# Substitutions in a nanobody against profilin-1

The target was profilin-1 (pfn-1) from Caenorhabditis elegans.

Target sequence: MSGWNAYIDTMTAAAPSIKRCAIVGAADGSVWARTEADNVFKASEEELKTFVALFNDVTQVPAKGADIEGVHYVVPRTEESLIFGKKENTGFFAVKTKSAVLIAVYEGPNEVAAQVRKAVESMQTYLNNAGY

Starting nanobody, numbered sequentially: EVQLVESGGGLVQAGGSLRLFCAASGFTFSDYSMAWLRQAPGKRREWVALISYAGDYDYADSVKDRFTISRDNAKNTVSLQMNSLKPEDTAIYFCAAFDSYDSGSTYDYDYWGQGTQVTVSS

Modelled complex:
């Protein structure tokens, strides 16, 4: 999925506080694209399969939280197609499209969290409109 | 009007324990995730613990295994049991609330308490 790397670049450019991100298949968690090199997104296939299944019912997620890259995040809020997790001065936003889940892991204060959410939701909207 | 009121702070010797309480009013407490944060003099405010409205929780690595967060939805309280206290734990401790159902654009705490001072002497 070499064309999917451009969407990774778009999200990281829109929100520089994103440390790692990935686009994975919504059905099975297969990696379509991810940050590489010095900021490799290092979730296992098994972890990603479990993670994308959370979108089958996001209302259940706050009871157990979510794990990504071996890190546990408390999930204080979800929306129909969005999961937000927090751990200390880091967090993630994950959004579901028709075919994919976009995951962005960030560091920083509250103002960067809003910027990360905007970047990920803008890409969510774009991919949904493109049929993905 | 929303209020978060912390209590239970004070002076304690290193190795001691304190239990902080945060009493909440003016909102549906069971819909909110609750956090403890702290700020030492000259330092940035830091996350200590977070408990979701549905009961999952976690801690900053520096306090893990020494601090326990809990909530009581019947009494509208969140508490922080602090054991094996160290001088580095000296700070103003703040209770904060995060609306789990707010459809707004921000992912920040909606409400903050005024804080309670914890001082750990050596």
């Amino acid at each position: 999925m070499s064309g999917w790397n451009a969407y990774i670049d778009t999200m990281t450019a829109a929100a520089p506080s994103i440390k790692r991100c990935a686009i994975v298949g919504a059905a099975d968690g297969s990696v379509w694209a991810r940050t590489e090199a010095d900021n490799v997104f290092k979730a296992s296939e098994e972890e990603l399969k479990t993670f994308v299944a959370l979108f089958n019912d996001v209302t259940q997620v706050p009871a157990k939280g979510a794990d990504i890259e071996g890190v546990h995040y408390v999930v204080p809020r979800t929306e129909e197609s969005l999961i937000f997790g927090k751990k200390e001065n880091t967090g993630f936003f994950a959004v579901k499209t028709k075919s994919a889940v976009l995951i962005a892991v960030y560091e920083g204060p509250n103002e960067v969290a809003a910027q990360v959410r905007k970047a990920v939701e803008s890409m969510q909207t774009y991919l949904n409109n493109a049929g993905y | 009007e929303v209020q978060l009121v912390e209590s239970g702070g004070g002076l304690v010797q290193a190795g001691g324990s304190l239990r902080l309480f945060c009493a909440a009013s003016g909102f549906t407490f069971s819909d909110y995730s609750m956090a403890w944060l702290r700020q030492a003099p000259g330092k940035r405010r830091e996350w200590v613990a977070l408990i979701s409205y549905a009961g999952d929780y976690d801690y900053a690595d520096s306090v893990k295994d020494r601090f326990t967060i809990s909530r009581d939805n019947a009494k509208n309280t969140v508490s922080l049991q602090m054991n094996s206290l160290k001088p580095e734990d000296t700070a103003i401790y703040f209770c904060a609330a995060f609306d789990s159902y707010d459809s707004g654009s921000t992912y920040d705490y909606d409400y903050w308490g005024q804080g309670t001072q914890v001082t750990v002497s050596s």

All structures and outcomes here came from computational prediction, and none was measured.

## Round 1: Asp56→Gln and Asp58→Leu

In the binder's CDR2, Asp56 lay against target Lys64 and hydrogen-bonded to His72, while Asp58 contacted target His72 and formed a salt bridge with Lys87. Of the starting design and this variant, the better predicted binder was the starting design, by far.

The variant could not be placed reliably on the target. Removing two carboxylates beside target lysines probably cost electrostatic attraction, though the substitutions were not tested separately.

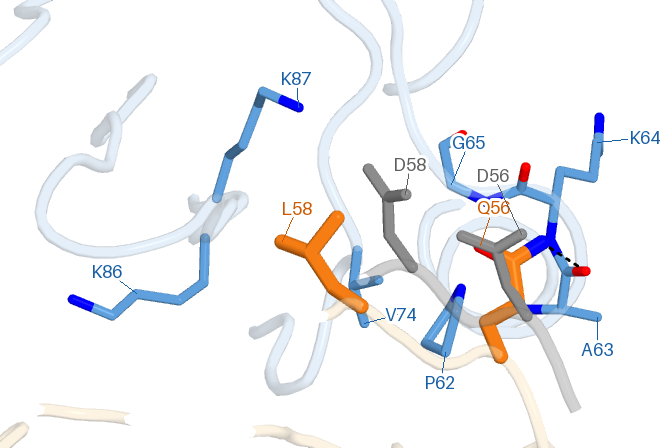
Asp56→Gln and Asp58→Leu, with old side chains gray, new ones orange, and target residues including Lys64, Lys86 and Lys87 blue. Dashes in these pictures mark polar contacts in a single prediction; a bond that most other predictions lack is treated as absent in the text.

## Round 2: Tyr101→Phe and Thr106→Glu

In CDR3, Tyr101 had no persistent target contact, and Thr106 only grazed target Arg77. Predicted binding improved, and the variant became the current lead.

Neither new residue engaged the target steadily, so the contacts did not explain the gain.

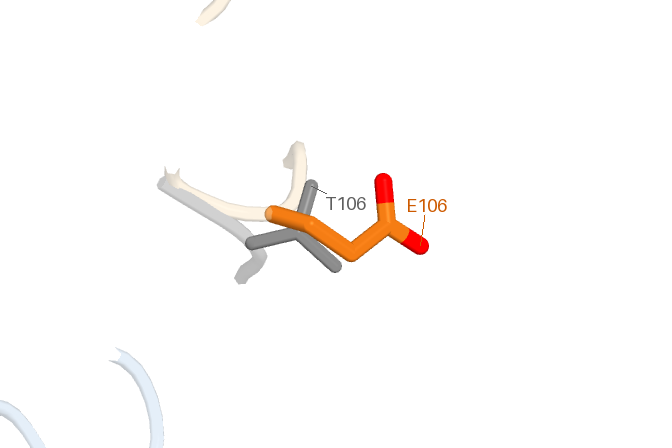
Thr106→Glu, with no target residue near enough to draw.

## Round 3: Ser103→Thr and Ser105→Asp

CDR3 Ser103 brushed target Glu79, and Ser105 hydrogen-bonded to target Arg77. Compared with the current lead, the pair was predicted to enhance affinity slightly, and both were carried forward.

Thr103 made no lasting contact, and Asp105 just reached target Ala114. The backbones of binder Glu106 and Tyr107 gained hydrogen bonds to target Arg77 and Asn110, respectively. Tyr107 also met target Ala113 but lost its bond to Glu79. The benefit may have come from the loop resettling.

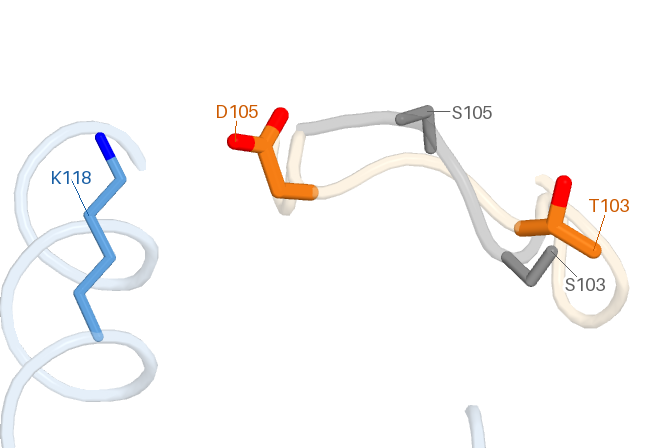
Ser105→Asp and Ser103→Thr near target Lys118, with the old binder laid onto the new pose.

## Round 4: Ser100→Thr, Thr103→Ser and Glu106→Thr

In CDR3, Ser100 hydrogen-bonded to the backbone of target Pro76, Thr103 had no steady partner, and Glu106 bonded through its backbone to target Arg77. These substitutions likely made a far looser binder than the current lead and were dropped.

Thr100 touched target Pro76 without the hydrogen bond, Ser103 skimmed target Arg77 and Glu79, and Thr106 kept the backbone bond. Despite some gains elsewhere, binder Phe98 lost target Arg77, and Tyr107 lost target Asn110 and Ala113. An extra methyl at position 100 may have displaced the loop, but this round did not isolate it.

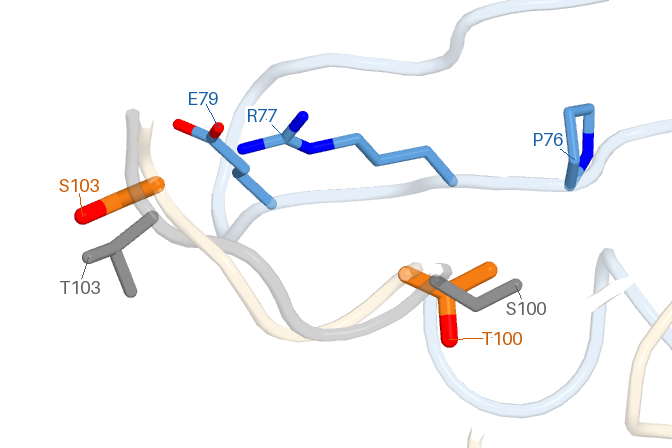
Ser100→Thr and Thr103→Ser beside target Pro76, Arg77 and Glu79.

## Round 5: Glu106→Thr

Binder Glu106 held target Arg77 through a backbone hydrogen bond. With threonine installed, the nanobody was predicted to be an equivalent binder, and the current lead stayed.

That bond survived, although binder Tyr107 lost its backbone bond to target Asn110. A main-chain contact at position 106 presumably had little need for a charged side chain.

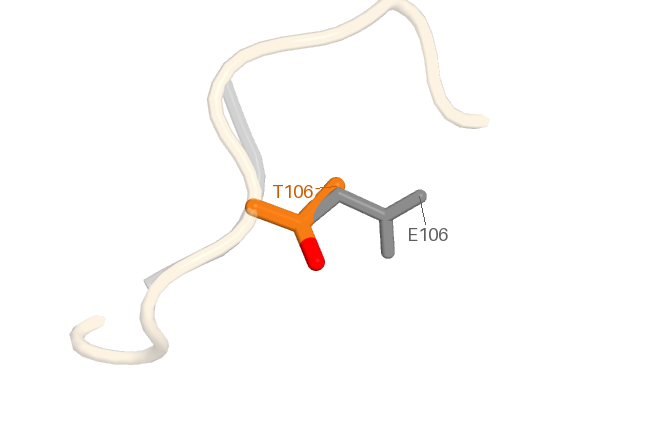
Glu106→Thr, with no target residue within drawing range.

## Round 6: Thr103→Ser, Glu106→Thr and Asp108→Asn

CDR3 Asp108 rested against target Asn110, Glu106 had its backbone bond to target Arg77, and Thr103 lacked a stable contact. Relative to the current lead, the substitutions gave an equivalent predicted binder and were not kept.

Asn108 contacted target Glu111 instead, Ser103 grazed target Glu79, and Thr106 retained the bond. Binder Lys64 also came near the like-charged target Lys87. Small gains and costs may have cancelled.

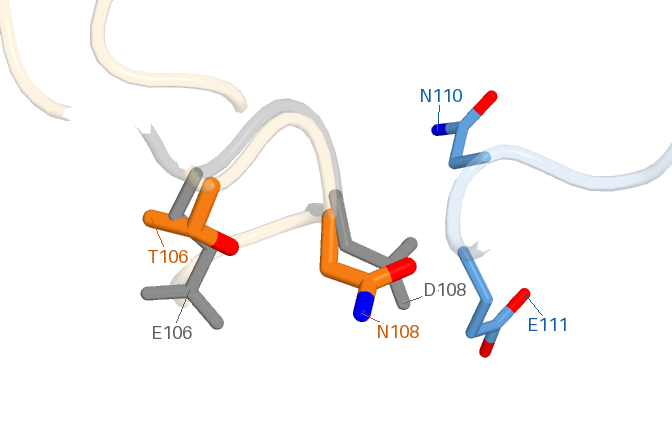
Asp108→Asn and Glu106→Thr, with target Asn110 and Glu111.

## Round 7: Ala54→Ser, Thr103→Ser and Glu106→Thr

CDR2 Ala54 sat against target Pro62 and Ala63, while binder Thr103 and Glu106 started as before. Between the current lead and this variant, neither was predicted to bind better, so the lead remained.

All three positions kept their contact patterns, suggesting room for a small hydroxyl at 54. Ser103 and Thr106 had now been tolerated together twice, pointing to Ser100→Thr as the likely problem in round 4.

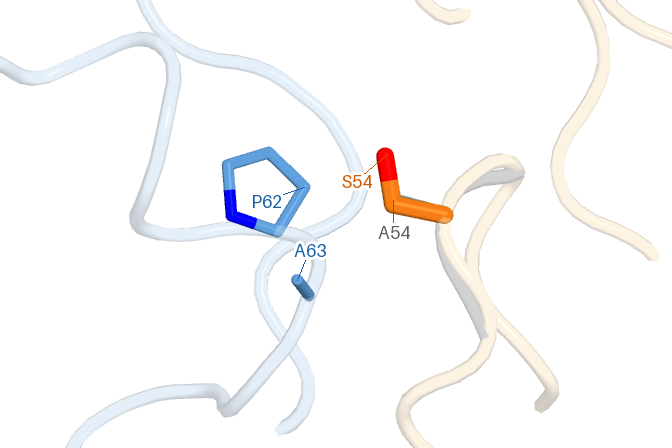
Ala54→Ser beside target Pro62 and Ala63.

## Round 8: Leu50→Phe

CDR2 Leu50 contacted Val74 on a target strand. Modelled binding was essentially unchanged, and the current lead was retained.

Phe50 reached target Val74, Pro76 and Lys86, and binder Tyr107 gained target Ala114. Binder Ser33 lost its contact with Pro76, however, possibly offsetting the ring's wider coverage.

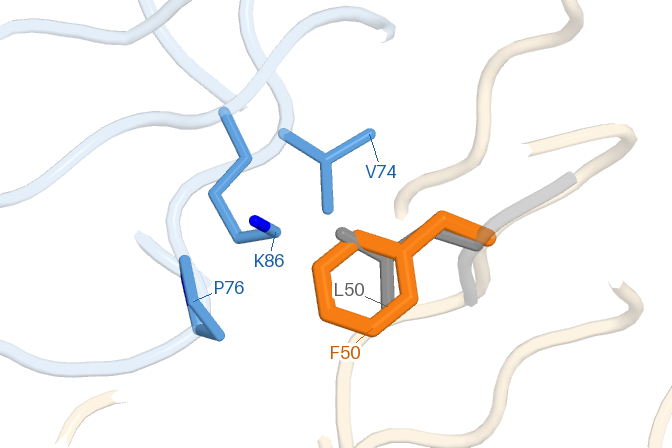
Leu50→Phe beside target Val74, Pro76 and Lys86.

## Round 9: Leu50→Phe and Glu106→Thr

Binder Leu50 touched target Val74, and the Glu106 backbone bonded to target Arg77. Together, the substitutions were predicted to enhance affinity, and this variant became the current lead.

Phe50 again spanned target Val74, Pro76 and Lys86, Thr106 kept the backbone bond, and Tyr107 gained target Ala114. This time no contact was lost elsewhere. Neither substitution had helped alone, so the added nonpolar packing perhaps paid off only when the surrounding contacts held.

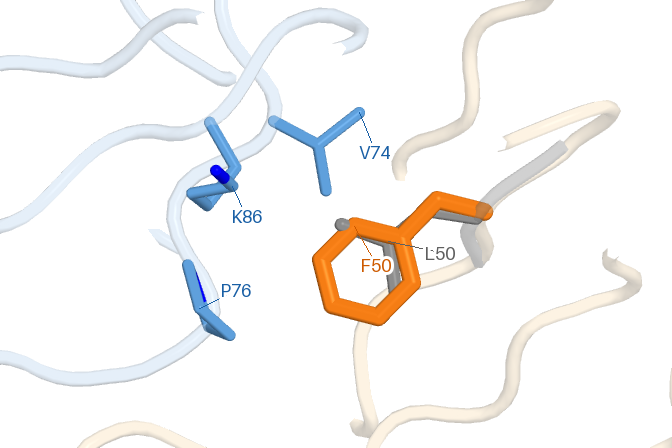
Leu50→Phe with target Val74, Pro76 and Lys86.

## Round 10: Phe50→Leu, Tyr57→Phe and Thr103→Gln

Binder Phe50 covered target Val74, Pro76 and Lys86, CDR2 Tyr57 brushed target His72 and Val74, and Thr103 had no regular partner. The variant was likely neither tighter nor looser than the current lead and was set aside.

Leu50 kept only target Val74, Phe57 remained peripheral, and Gln103 grazed target Glu79. Binder Asp108 lost its hydrogen bond to target Asn110. The contacts did not explain why these losses were tolerated.

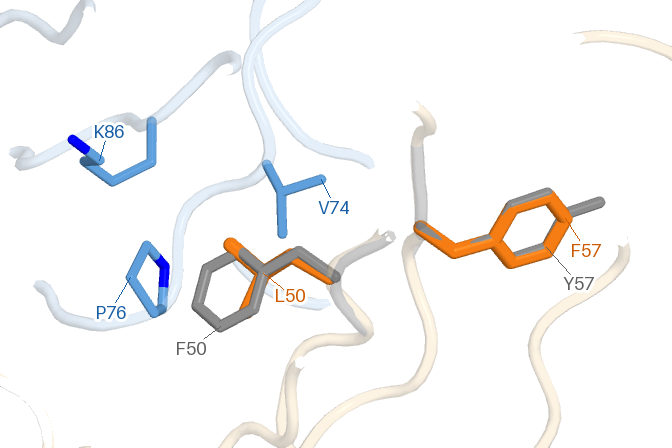
Phe50→Leu and Tyr57→Phe, with target Val74, Pro76 and Lys86.

## Round 11: Phe50→Leu, Thr103→Ser and Asp110→Asn

Binder Phe50 covered the same patch, while CDR3 Thr103 and Asp110 made no sustained contact. With these substitutions installed, the nanobody was predicted to be slightly inferior, and the current lead stayed.

Leu50 reached only target Val74, and Ser103 and Asn110 of the binder remained unengaged. Binder Tyr107 lost target Ala114 and regained a hydrogen bond to Glu79. Reduced packing may have contributed, although round 10 had tolerated leucine.

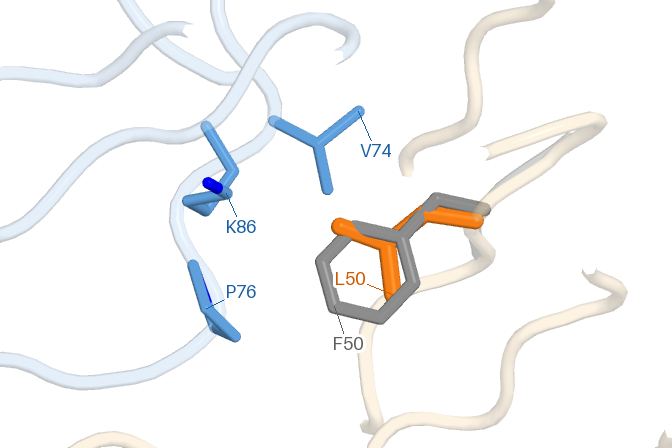
Phe50→Leu beside target Val74, Pro76 and Lys86.

## Round 12: Phe50→Leu, Thr103→Ser and Asp108→His

Binder Phe50 and Thr103 started as before, and Asp108 hydrogen-bonded to target Asn110, close to the acidic Glu111. Relative to the current lead, the variant was a slightly poorer predicted binder and was dropped.

His108 touched target Asn110 without the hydrogen bond, Leu50 kept only target Val74, and Ser103 found no steady partner. Binder Tyr107 lost target Ala114. A new salt bridge from binder Asp105 to target Arg117 apparently did not compensate.

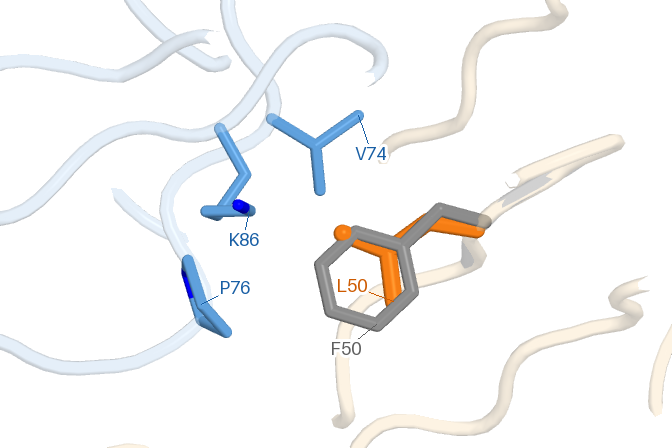
Phe50→Leu with target Val74, Pro76 and Lys86.

## Round 13: Asp99→Trp

CDR3 Asp99 hydrogen-bonded through its backbone to target Arg77. Of the two designs, the better predicted binder was the current lead, which was kept.

Trp99 preserved that bond, and binder Gly104 gained a backbone bond to target Arg117. However, binder Phe50, Asp56 and Tyr107 lost target Lys86, Ala63 and Ala114, respectively, and binder Asp102 met the like-charged target Glu79. The bulky indole probably shifted the fit, and losing a negative charge near Arg77 may also have mattered.

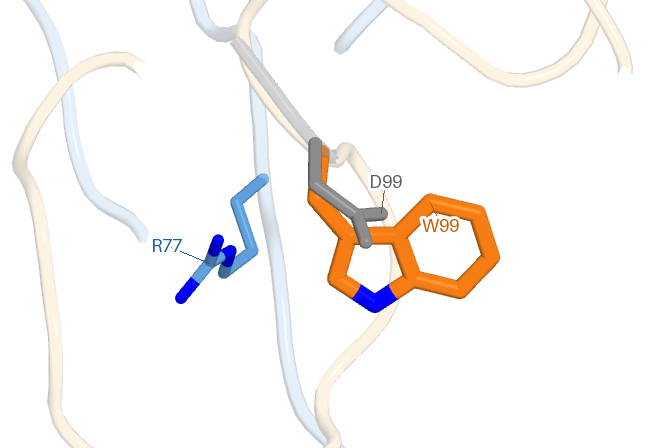
Asp99→Trp beside target Arg77.

## Round 14: Asp102→Glu

CDR3 Asp102 made only glancing contact with target Arg77. Predicted binding was about unchanged, and the substitution was not kept.

Glu102 gained a backbone hydrogen bond to target Arg77, while binder Tyr107 lost target Ala114. With charge conserved, this may have been an even trade.

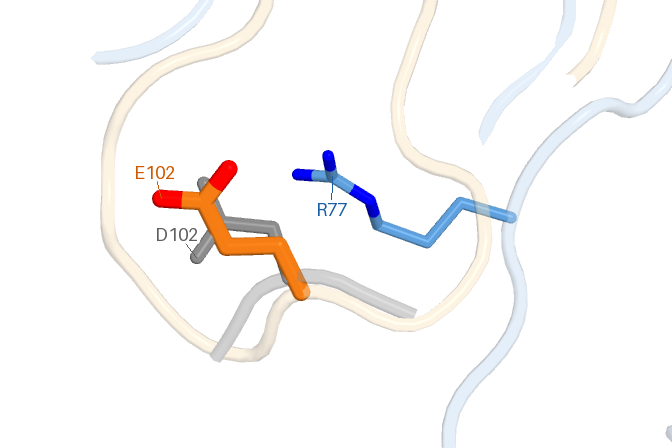
Asp102→Glu beside target Arg77.

## Final design: Leu50→Phe, Tyr101→Phe, Ser103→Thr and Ser105→Asp

The best design overall came from round 9, with position 106 back at its original threonine. It was predicted to bind far better than the start, with a confidently modelled interface.

Final sequence: EVQLVESGGGLVQAGGSLRLFCAASGFTFSDYSMAWLRQAPGKRREWVAFISYAGDYDYADSVKDRFTISRDNAKNTVSLQMNSLKPEDTAIYFCAAFDSFDTGDTYDYDYWGQGTQVTVSS

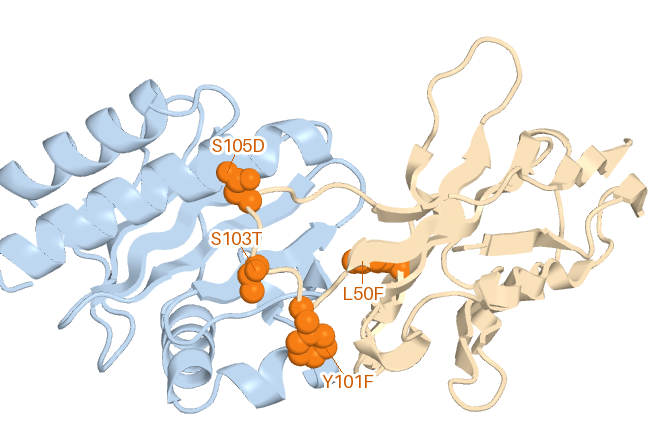
The final complex, with the target pale blue, the binder pale orange, and side chains that differ from the start as orange spheres.

In CDR2, the predictions favored aspartates at 56 and 58, facing target Lys64, His72 and Lys87. They also favored phenylalanine at 50, over target Val74, Pro76 and Lys86, when paired with binder Thr106. Position 54 accepted either alanine or serine. Framework Trp47 and Asp61, never varied, engaged target Lys87 and Glu88.

In CDR3, the favored arrangement had Ser100 bonding to the backbone of target Pro76, and the backbones of Asp99 and Thr106 holding target Arg77. The aromatic Phe98 and Tyr107, also never varied, lay against target Arg77 and Phe84, with Tyr107 reaching the helix bearing Ala113, Ala114 and Arg117. Binder positions 102, 103 and 108 appeared to tolerate similar polar residues.

The predictions argued against replacing both CDR2 aspartates with neutral residues, against tryptophan at 99 and, less directly, against the branched threonine at 100.